User: The target is a BrnT family toxin from Gammaproteobacteria.

Target sequence: MNYEWDEKKRAANLEKHGLDFLSAIEVLESAELLVVRDNRKDYGEERLIAYGCLNNRVYVVVYVQRRPKVVRLISFRKANRREVMFYETALSRGT

Starting antibody Fv, each chain numbered sequentially: VH: EVKLEESGGGLVQPGGSMKLSCAASGFNFSDQSMDWVRQSPEKGLEWVAEILSKTRGYAIHYAESVKGRFTVSRDDSKSSVYLQMNSLRAEDTGIYYCSGPSYKYWGQGTLVTVSA VL: QVVLTQSPGIMSASPGEKVTITCSASSSVALMYWFQQKPGTSPKLWIYSTSKLASGVPARFRGSGSGTSYSLTISRMEAEDAATYYCQQASFNSATFGGGTKLEIK

In silico complex, binder last:
Amino acid sequence: MNYEWDEKKRAANLEKHGLDFLSAIEVLESAELLVVRDNRKDYGEERLIAYGCLNNRVYVVVYVQRRPKVVRLISFRKANRREVMFYETALSRGT
Amino acid sequence: EVKLEESGGGLVQPGGSMKLSCAASGFNFSDQSMDWVRQSPEKGLEWVAEILSKTRGYAIHYAESVKGRFTVSRDDSKSSVYLQMNSLRAEDTGIYYCSGPSYKYWGQGTLVTVSA
Amino acid sequence: QVVLTQSPGIMSASPGEKVTITCSASSSVALMYWFQQKPGTSPKLWIYSTSKLASGVPARFRGSGSGTSYSLTISRMEAEDAATYYCQQASFNSATFGGGTKLEIK
Repeated sequence: MNYEWDEKKRAANLEKHGLDFLSAIEVLESAELLVVRDNRKDYGEERLIAYGCLNNRVYVVVYVQRRPKVVRLISFRKANRREVMFYETALSRGT
Repeated sequence: EVKLEESGGGLVQPGGSMKLSCAASGFNFSDQSMDWVRQSPEKGLEWVAEILSKTRGYAIHYAESVKGRFTVSRDDSKSSVYLQMNSLRAEDTGIYYCSGPSYKYWGQGTLVTVSA
Repeated sequence: QVVLTQSPGIMSASPGEKVTITCSASSSVALMYWFQQKPGTSPKLWIYSTSKLASGVPARFRGSGSGTSYSLTISRMEAEDAATYYCQQASFNSATFGGGTKLEIK
């Protein structure tokens, strides 16, 4: 998988969340993922939300994938409590 | 002009070995992941393996059906990707394509026939 | 590993007829991709990100679906649309193709 991003968004994400987009790659490639569409984005392109657990912490990666092997990273943060429950419930049902 | 050219296919007996090559030109090869995809009448297109770019540490992934038998490698100085196939089986028979980046370009394929 | 099952395996359509090809996934996938292949040629990316047409693809083609159920639709069959169509999903460390649907013109 090839990854790309906007460097201004990478810097803003690091300032806001304390997390670097480079670490999102490890989550995406190592974790058992739950992936859903971001239906709050109402035009232009398909945004996806990946939930994944790495080192006993659930993370949230927002990205776009136009071509099969190219992912554009949009944001990367820790999951909140509701999102952790959503992730754990979905995995216990065999998704 | 982008060009991908596979070579090294042919007839081989079950249990045998063969090495395929793919020569690339017309794009910055070292920045791109490359895939091997095979095609047979029975299964259609089947993904075989990927090898990622230098900035991705040349990470490698295999289809379960070939894991432990096939080895993918690349040489960026020659703009080439390779597929070493060992312990070949009849079900490995097919046309082998190299493809990338992201399935945008495909070679013509090289035929591999595994038959007694 | 995600298994993609296409239906039908082979079909025929007359010019002007609506065509629907389906792709079922063994587990939920976020996006589906479609490739067209004509005899003696390599596959071409035809529909990306489930519903977006690749460059040069006629507007009569449509992709749709979510979860485990995806489809490619041709609103009005033309002779040039006769080909084999493959669905494909790509995860971060693997890819899977469907078995293909051979579409023939009557």

Reply: Every structure and binding outcome here is a prediction from a modeled interface, not a measurement.

User: The first mutant changes heavy lysine 104 to tryptophan, in CDR-H3, where the lysine lies against target Arg67. What happens?

Reply: The replacement is predicted to be neutral, so the starting design remains the baseline. Tryptophan also rests against Arg67, suggesting this contact needs no particular charge.

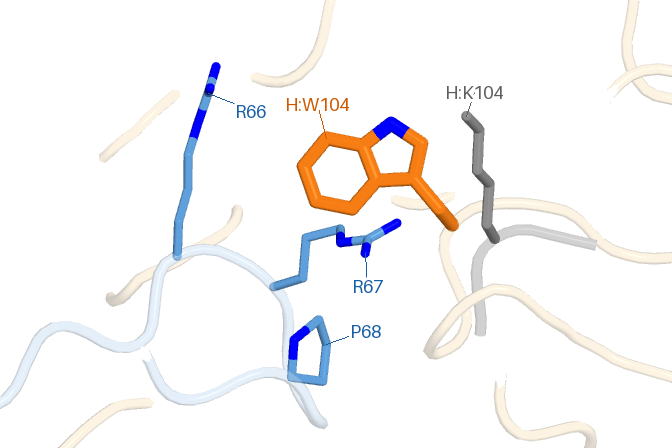
Heavy lysine 104 to tryptophan near target Arg66, Arg67 and Pro68, with the old side chain gray, the new one orange and target residues blue. These views use one predicted model apiece and draw its polar contacts as dashes; only those that persist from model to model count as bonds in the text.

User: What about heavy tyrosine 103 to isoleucine with heavy lysine 104 to arginine? The tyrosine touches target Pro68 and Lys69.

Reply: Predicted binding is weaker, and neither is kept. The model cannot place this mutant reliably. Since position 104 tolerates tryptophan, losing the tyrosine ring is the likelier cause.

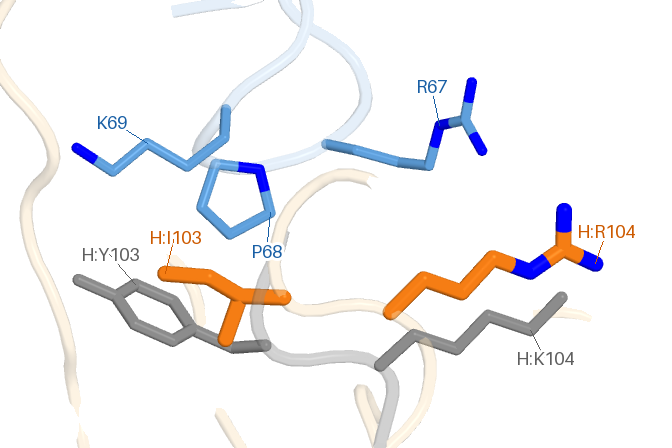
Heavy tyrosine 103 to isoleucine and lysine 104 to arginine, near target Arg67, Pro68 and Lys69.

User: Next are heavy serine 102 to phenylalanine and light phenylalanine 92 to tryptophan. The serine hydrogen-bonds with target Arg67 and Lys69. The phenylalanine, in CDR-L3, nestles among target Met1, Tyr3, Leu28, Glu29, Leu33, Tyr63 and Val71.

Reply: This mutant is far inferior by the score and is dropped. No dependable structure emerges, but either larger side chain could crowd its site.

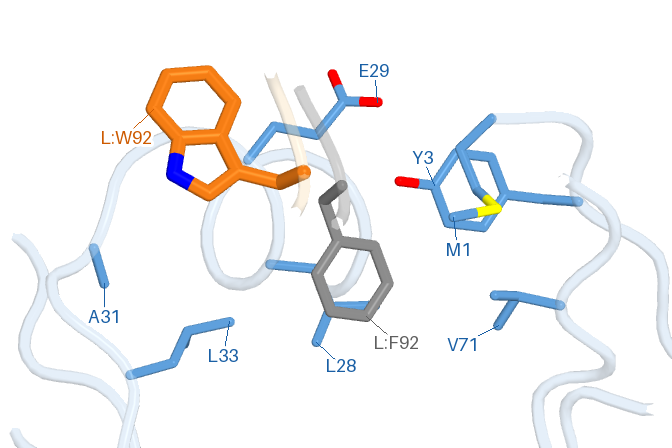
Light phenylalanine 92 to tryptophan, overlaid on the baseline pose near target Tyr3, Leu28 and Leu33.

User: And heavy serine 102 to aspartate with light alanine 30 to proline? The alanine, in CDR-L1, meets target Val35 and Leu48.

Reply: Predicted binding is much stronger, and both enter the baseline. Heavy Asp102 forms a salt bridge with target Arg67 and keeps the hydrogen bond to Lys69's backbone, while light Pro30 retains the alanine's contacts. Heavy Ser53 and light Phe92 gain hydrogen bonds to target Asn2 and Met1, respectively. An acid plausibly suits this basic stretch, though proline may also help by stiffening its loop.

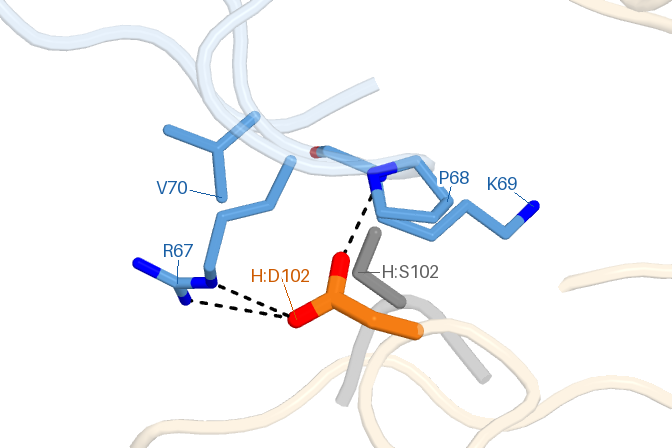
Heavy serine 102 to aspartate, beside target Arg67, Pro68 and Lys69.

User: Now take heavy leucine 52 to histidine, with light proline 30 to alanine, serine 91 to aspartate and asparagine 93 to arginine. The leucine contacts target Met1, the serine grazes it, and the asparagine hydrogen-bonds to target Glu29's backbone.

Reply: Together they are predicted to diminish binding, so the baseline stands. Heavy His52 hydrogen-bonds to Met1 and light Arg93 keeps the Glu29 bond. However, light Ala30 loses target Val35 and heavy Ser53 releases target Asn2, which may outweigh the gains.

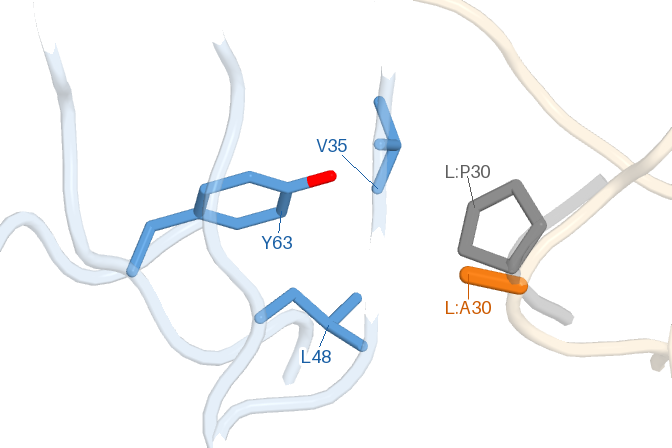
Light proline 30 to alanine, near target Val35, Leu48 and Tyr63.

User: Suppose we combine heavy aspartate 35 to serine and leucine 52 to valine with light tyrosine 33 to serine and phenylalanine 92 to tryptophan. The aspartate forms a salt bridge with target Lys69, and the tyrosine touches target Pro68.

Reply: By the model, this is much less likely to bind, and it is discarded. Its placement is uncertain, but losing the salt bridge and enlarging light 92 are both plausible costs.

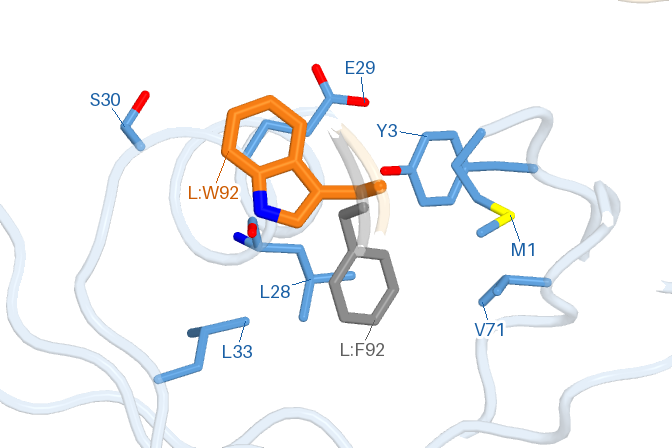
Light phenylalanine 92 to tryptophan, superimposed on the baseline pose near target Met1, Leu28 and Leu33.

User: How does light asparagine 93 to threonine do alone, given the asparagine's bond to target Glu29?

Reply: It is predicted to be beneficial and joins the baseline. Threonine leans against Glu29 without that hydrogen bond, and heavy Tyr103 regains contact with target Pro68. A compact, branched side chain may fit better, though the contacts do not clearly explain the gain.

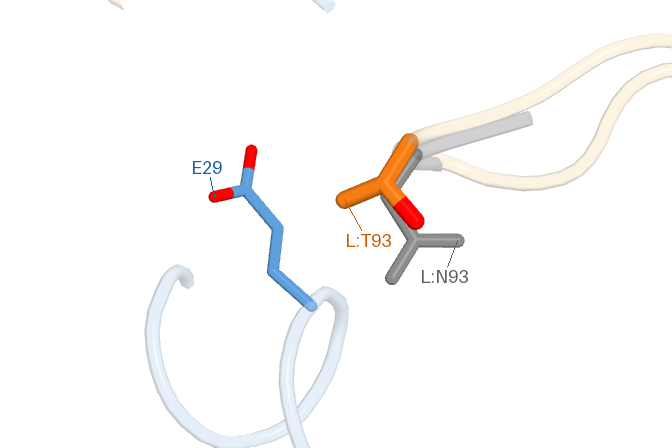
Light asparagine 93 to threonine, beside target Glu29.

User: Consider heavy serine 33 to tryptophan, aspartate 35 to tyrosine, arginine 56 to isoleucine and aspartate 102 to isoleucine. The serine hydrogen-bonds to target Asn2, and the others form salt bridges with target Lys69, Glu29 and Arg67, respectively.

Reply: Predicted binding is far weaker, and none is retained. The model finds no convincing arrangement, probably because largely nonpolar side chains cannot satisfy those polar partners.

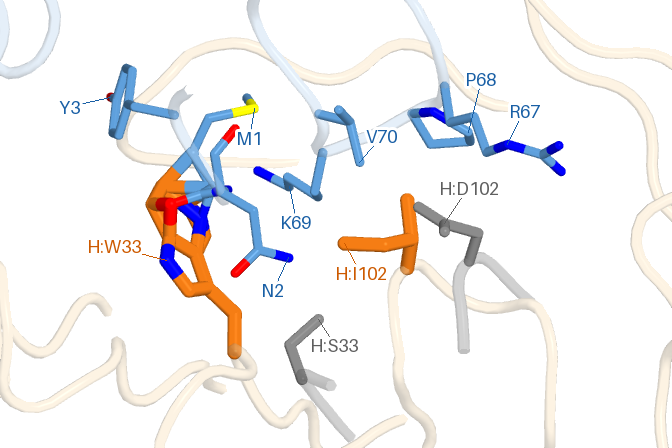
Heavy aspartate 102 to isoleucine and serine 33 to tryptophan, near target Asn2, Arg67 and Lys69.

User: What of heavy tyrosine 103 to arginine, with light tyrosine 33 to tryptophan, tyrosine 48 to glycine and phenylalanine 92 to tyrosine? The tyrosines all reach target Pro68, light 48 only faintly, and the phenylalanine fills its hydrophobic pocket.

Reply: These are predicted to be strongly deleterious and are set aside. Light Trp33 spreads along target Gln65 through Pro68, but light Tyr92 leaves the pocket for target Glu29. Heavy Arg103 sits near the like-charged target Lys69, and heavy Asp102 loses its salt bridge. Repulsion and a hydroxyl ill suited to the pocket may both contribute.

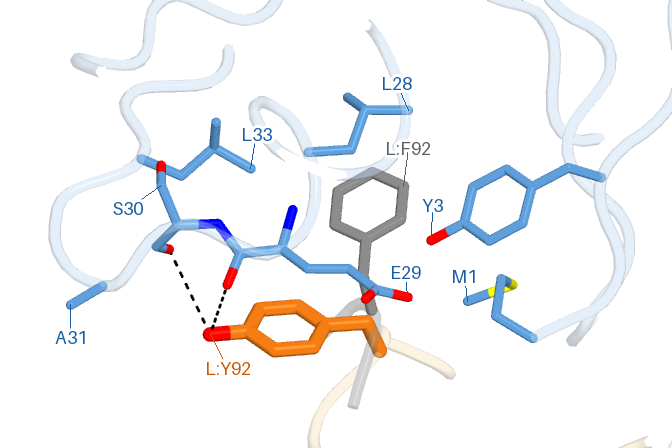
Light phenylalanine 92 to tyrosine, near target Leu28, Glu29 and Leu33.

User: Another mutant pairs light serine 91 to isoleucine with light phenylalanine 92 to glycine. The serine only skims target Met1, while the phenylalanine both contacts it and bonds to its backbone.

Reply: It is far inferior by the score, leaving the baseline unchanged. Light Ile91 reaches target Val35, but Gly92 merely brushes Met1. Emptying the pocket probably costs much more than isoleucine recovers.

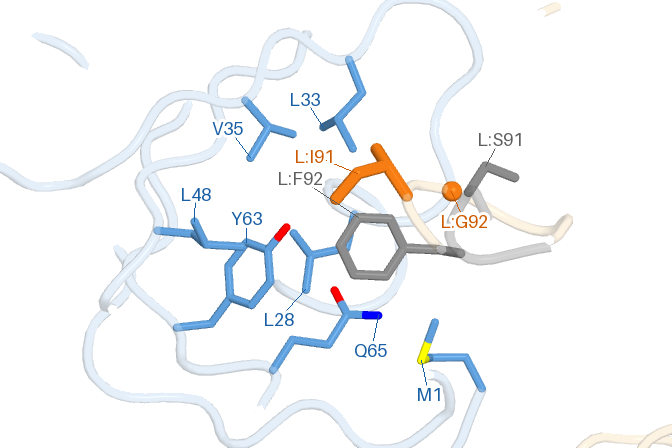
Light phenylalanine 92 to glycine and serine 91 to isoleucine, near target Met1, Leu28 and Val35.

User: Then come heavy aspartate 102 to threonine and tyrosine 103 to arginine, plus light serine 49 to glycine and phenylalanine 92 to isoleucine. The heavy pair lines target Arg67 through Lys69, and the serine grazes target Gln65.

Reply: The set is predicted to diminish binding sharply and is not adopted. There is no trustworthy structure, but trading negative charge for positive beside a basic stretch looks unfavorable, and isoleucine may fit the pocket poorly.

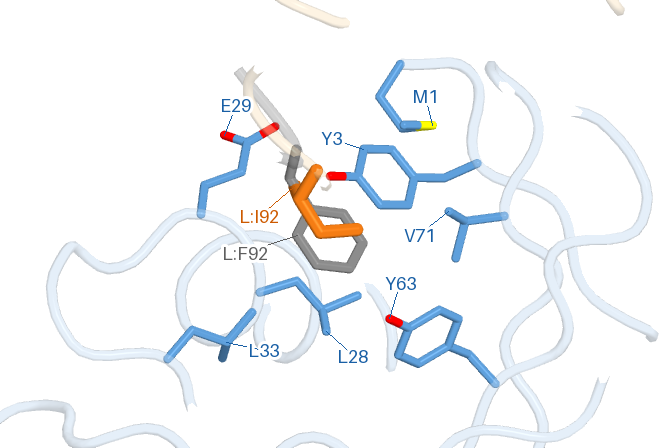
Light phenylalanine 92 to isoleucine, near target Tyr3, Leu28, Tyr63 and Val71.

User: What about heavy arginine 56 to serine with light leucine 31 to arginine? Besides pairing with target Glu29, the arginine contacts target Met1, Asn2 and Tyr3. The leucine touches target Leu48 and Gln65.

Reply: Predicted binding is weaker, so neither stays. Light Arg31 gains a salt bridge with target Glu46 but gives up Leu48, and heavy Ser56 only brushes target Tyr3 and Ile25. The new bridge apparently cannot offset the losses.

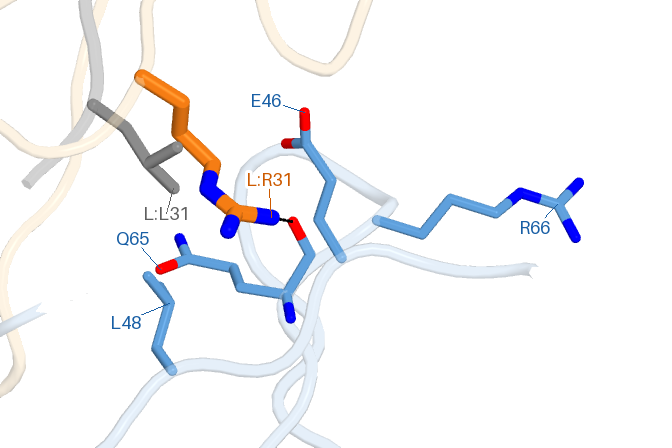
Light leucine 31 to arginine, near target Glu46, Leu48 and Gln65.

User: And heavy aspartate 102 to serine with tyrosine 103 to glutamine, both facing the target's Arg67 to Lys69 stretch?

Reply: The model makes this mutant much less likely to bind, and the baseline holds. Heavy Ser102 hydrogen-bonds to target Asn2 but lacks the Arg67 salt bridge, and Gln103 misses target Pro68. Heavy Asp35 also loses Lys69, suggesting a looser hold on the whole stretch.

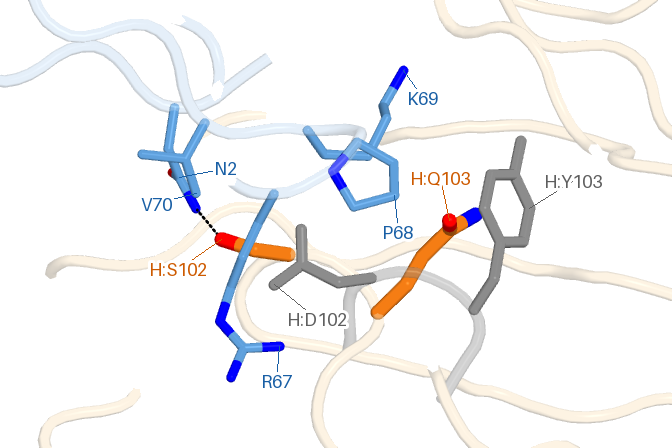
Heavy aspartate 102 to serine and tyrosine 103 to glutamine, near target Asn2, Arg67 and Lys69.

User: What does heavy serine 53 to aspartate do? This CDR-H2 serine hydrogen-bonds to target Asn2.

Reply: It is predicted to be deleterious and is not kept. Aspartate scarcely reaches Asn2, and heavy Arg56 loses that contact too. A small, neutral hydroxyl seems the better partner.

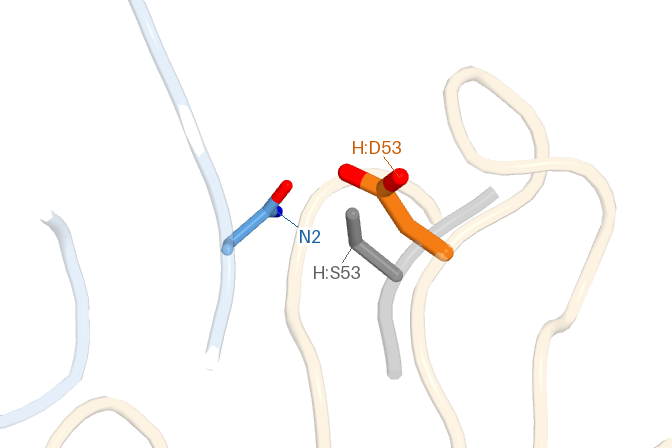
Heavy serine 53 to aspartate, beside target Asn2.

User: Take heavy arginine 56 to asparagine, aspartate 102 to methionine and tyrosine 103 to lysine, with light tyrosine 48 to arginine. The first two pair with target Glu29 and Arg67, and the tyrosines lie by target Pro68.

Reply: Predicted binding is much weaker, and all are dropped. The binding geometry is unresolved, but removing salt bridges while adding positive charge near target Arg67 and Lys69 is a likely cause.

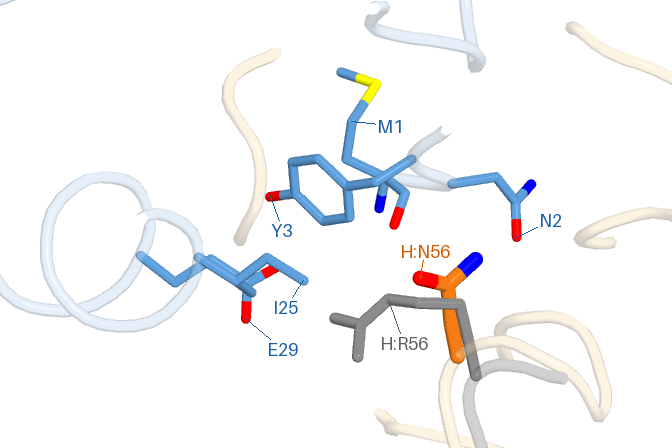
Heavy arginine 56 to asparagine, overlaid on the baseline pose near target Met1, Tyr3 and Glu29.

User: How about light serine 49 to histidine with light phenylalanine 92 to methionine? The serine is just within reach of target Gln65, and the phenylalanine occupies the pocket.

Reply: The pair is predicted to be neutral, so the baseline stays. Light His49 rests against target Gln65 and Arg67. Light Met92 keeps target Met1, Leu28, Tyr63 and Val71 but loses Tyr3 and Leu33. Flexible methionine seems to fit the pocket, although histidine could be masking a cost.

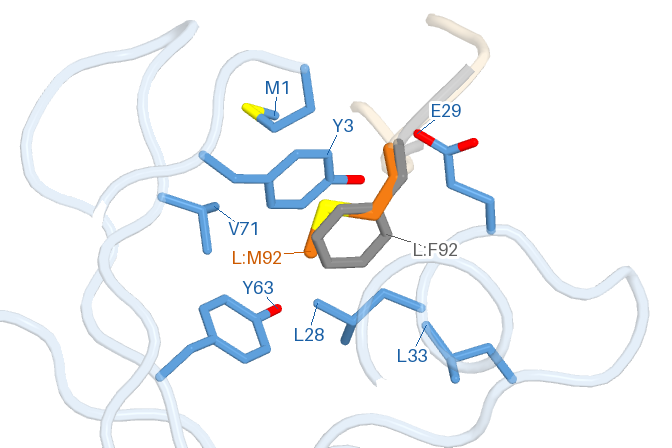
Light phenylalanine 92 to methionine, near target Met1, Leu28, Tyr63 and Val71.

User: Now combine heavy glutamine 32 to glutamate and glycine 57 to asparagine with light alanine 90 to leucine and serine 91 to threonine. The serine grazes target Met1, and the others make no lasting contact.

Reply: They are predicted to boost binding, and all enter the baseline. Heavy Glu32 adds a salt bridge to target Arg67, and light Leu90 meets target Pro68 as heavy Tyr103 lets go of it. Heavy Asn57 has no consistent partner, and light Thr91 still only skims Met1. Glutamate and leucine are the likeliest contributors, but neither is tested alone.

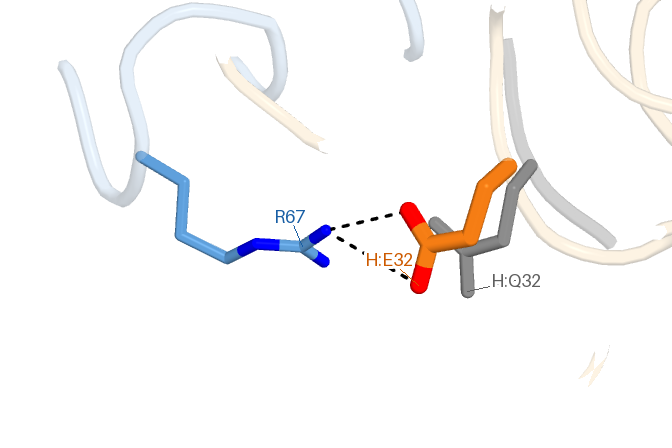
Heavy glutamine 32 to glutamate, beside target Arg67.

User: Which design is best overall, and what does this target want from a binder?

Reply: That last mutant is best, with a confidently modeled interface and much stronger predicted binding than the start. It carries heavy Glu32, Asn57 and Asp102 with light Pro30, Leu90, Thr91 and Thr93.

Final sequence: VH: EVKLEESGGGLVQPGGSMKLSCAASGFNFSDESMDWVRQSPEKGLEWVAEILSKTRNYAIHYAESVKGRFTVSRDDSKSSVYLQMNSLRAEDTGIYYCSGPDYKYWGQGTLVTVSA VL: QVVLTQSPGIMSASPGEKVTITCSASSSVPLMYWFQQKPGTSPKLWIYSTSKLASGVPARFRGSGSGTSYSLTISRMEAEDAATYYCQQLTFTSATFGGGTKLEIK

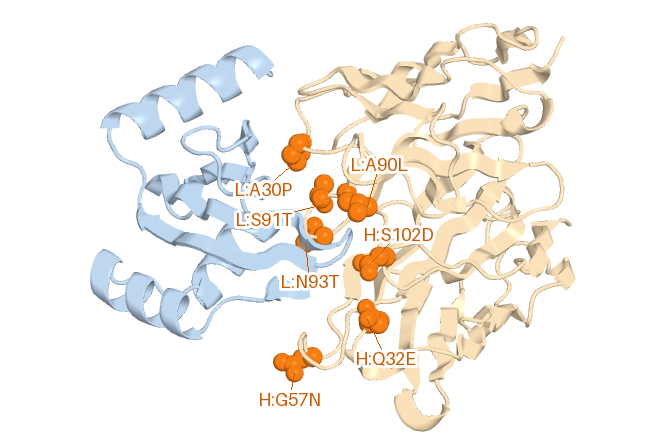
The final complex, with the target pale blue, the binder pale orange and side chains that differ from the start as orange spheres.

The predictions favor acids facing the target's basic stretch: heavy Glu32 and Asp102 for Arg67, and heavy Asp35 and Glu50 for Lys69. Heavy Tyr103 rests against Lys69, while light Tyr33 and Leu90 cover target Pro68.

They also favor phenylalanine at light 92, or perhaps methionine, for the pocket around target Met1, Leu28, Tyr63 and Val71, with threonine next door at light 93. Nonpolar light Pro30 and Leu31 suit target Leu48, heavy Arg56 pairs with target Glu29, and heavy Ser53 offers a small hydroxyl to target Asn2.

The predictions argue against aspartate at heavy 53 and, on evidence from combined replacements, against giving up salt bridges, replacing heavy Tyr103, especially with a positive residue, or putting tryptophan, tyrosine, isoleucine or glycine at light 92.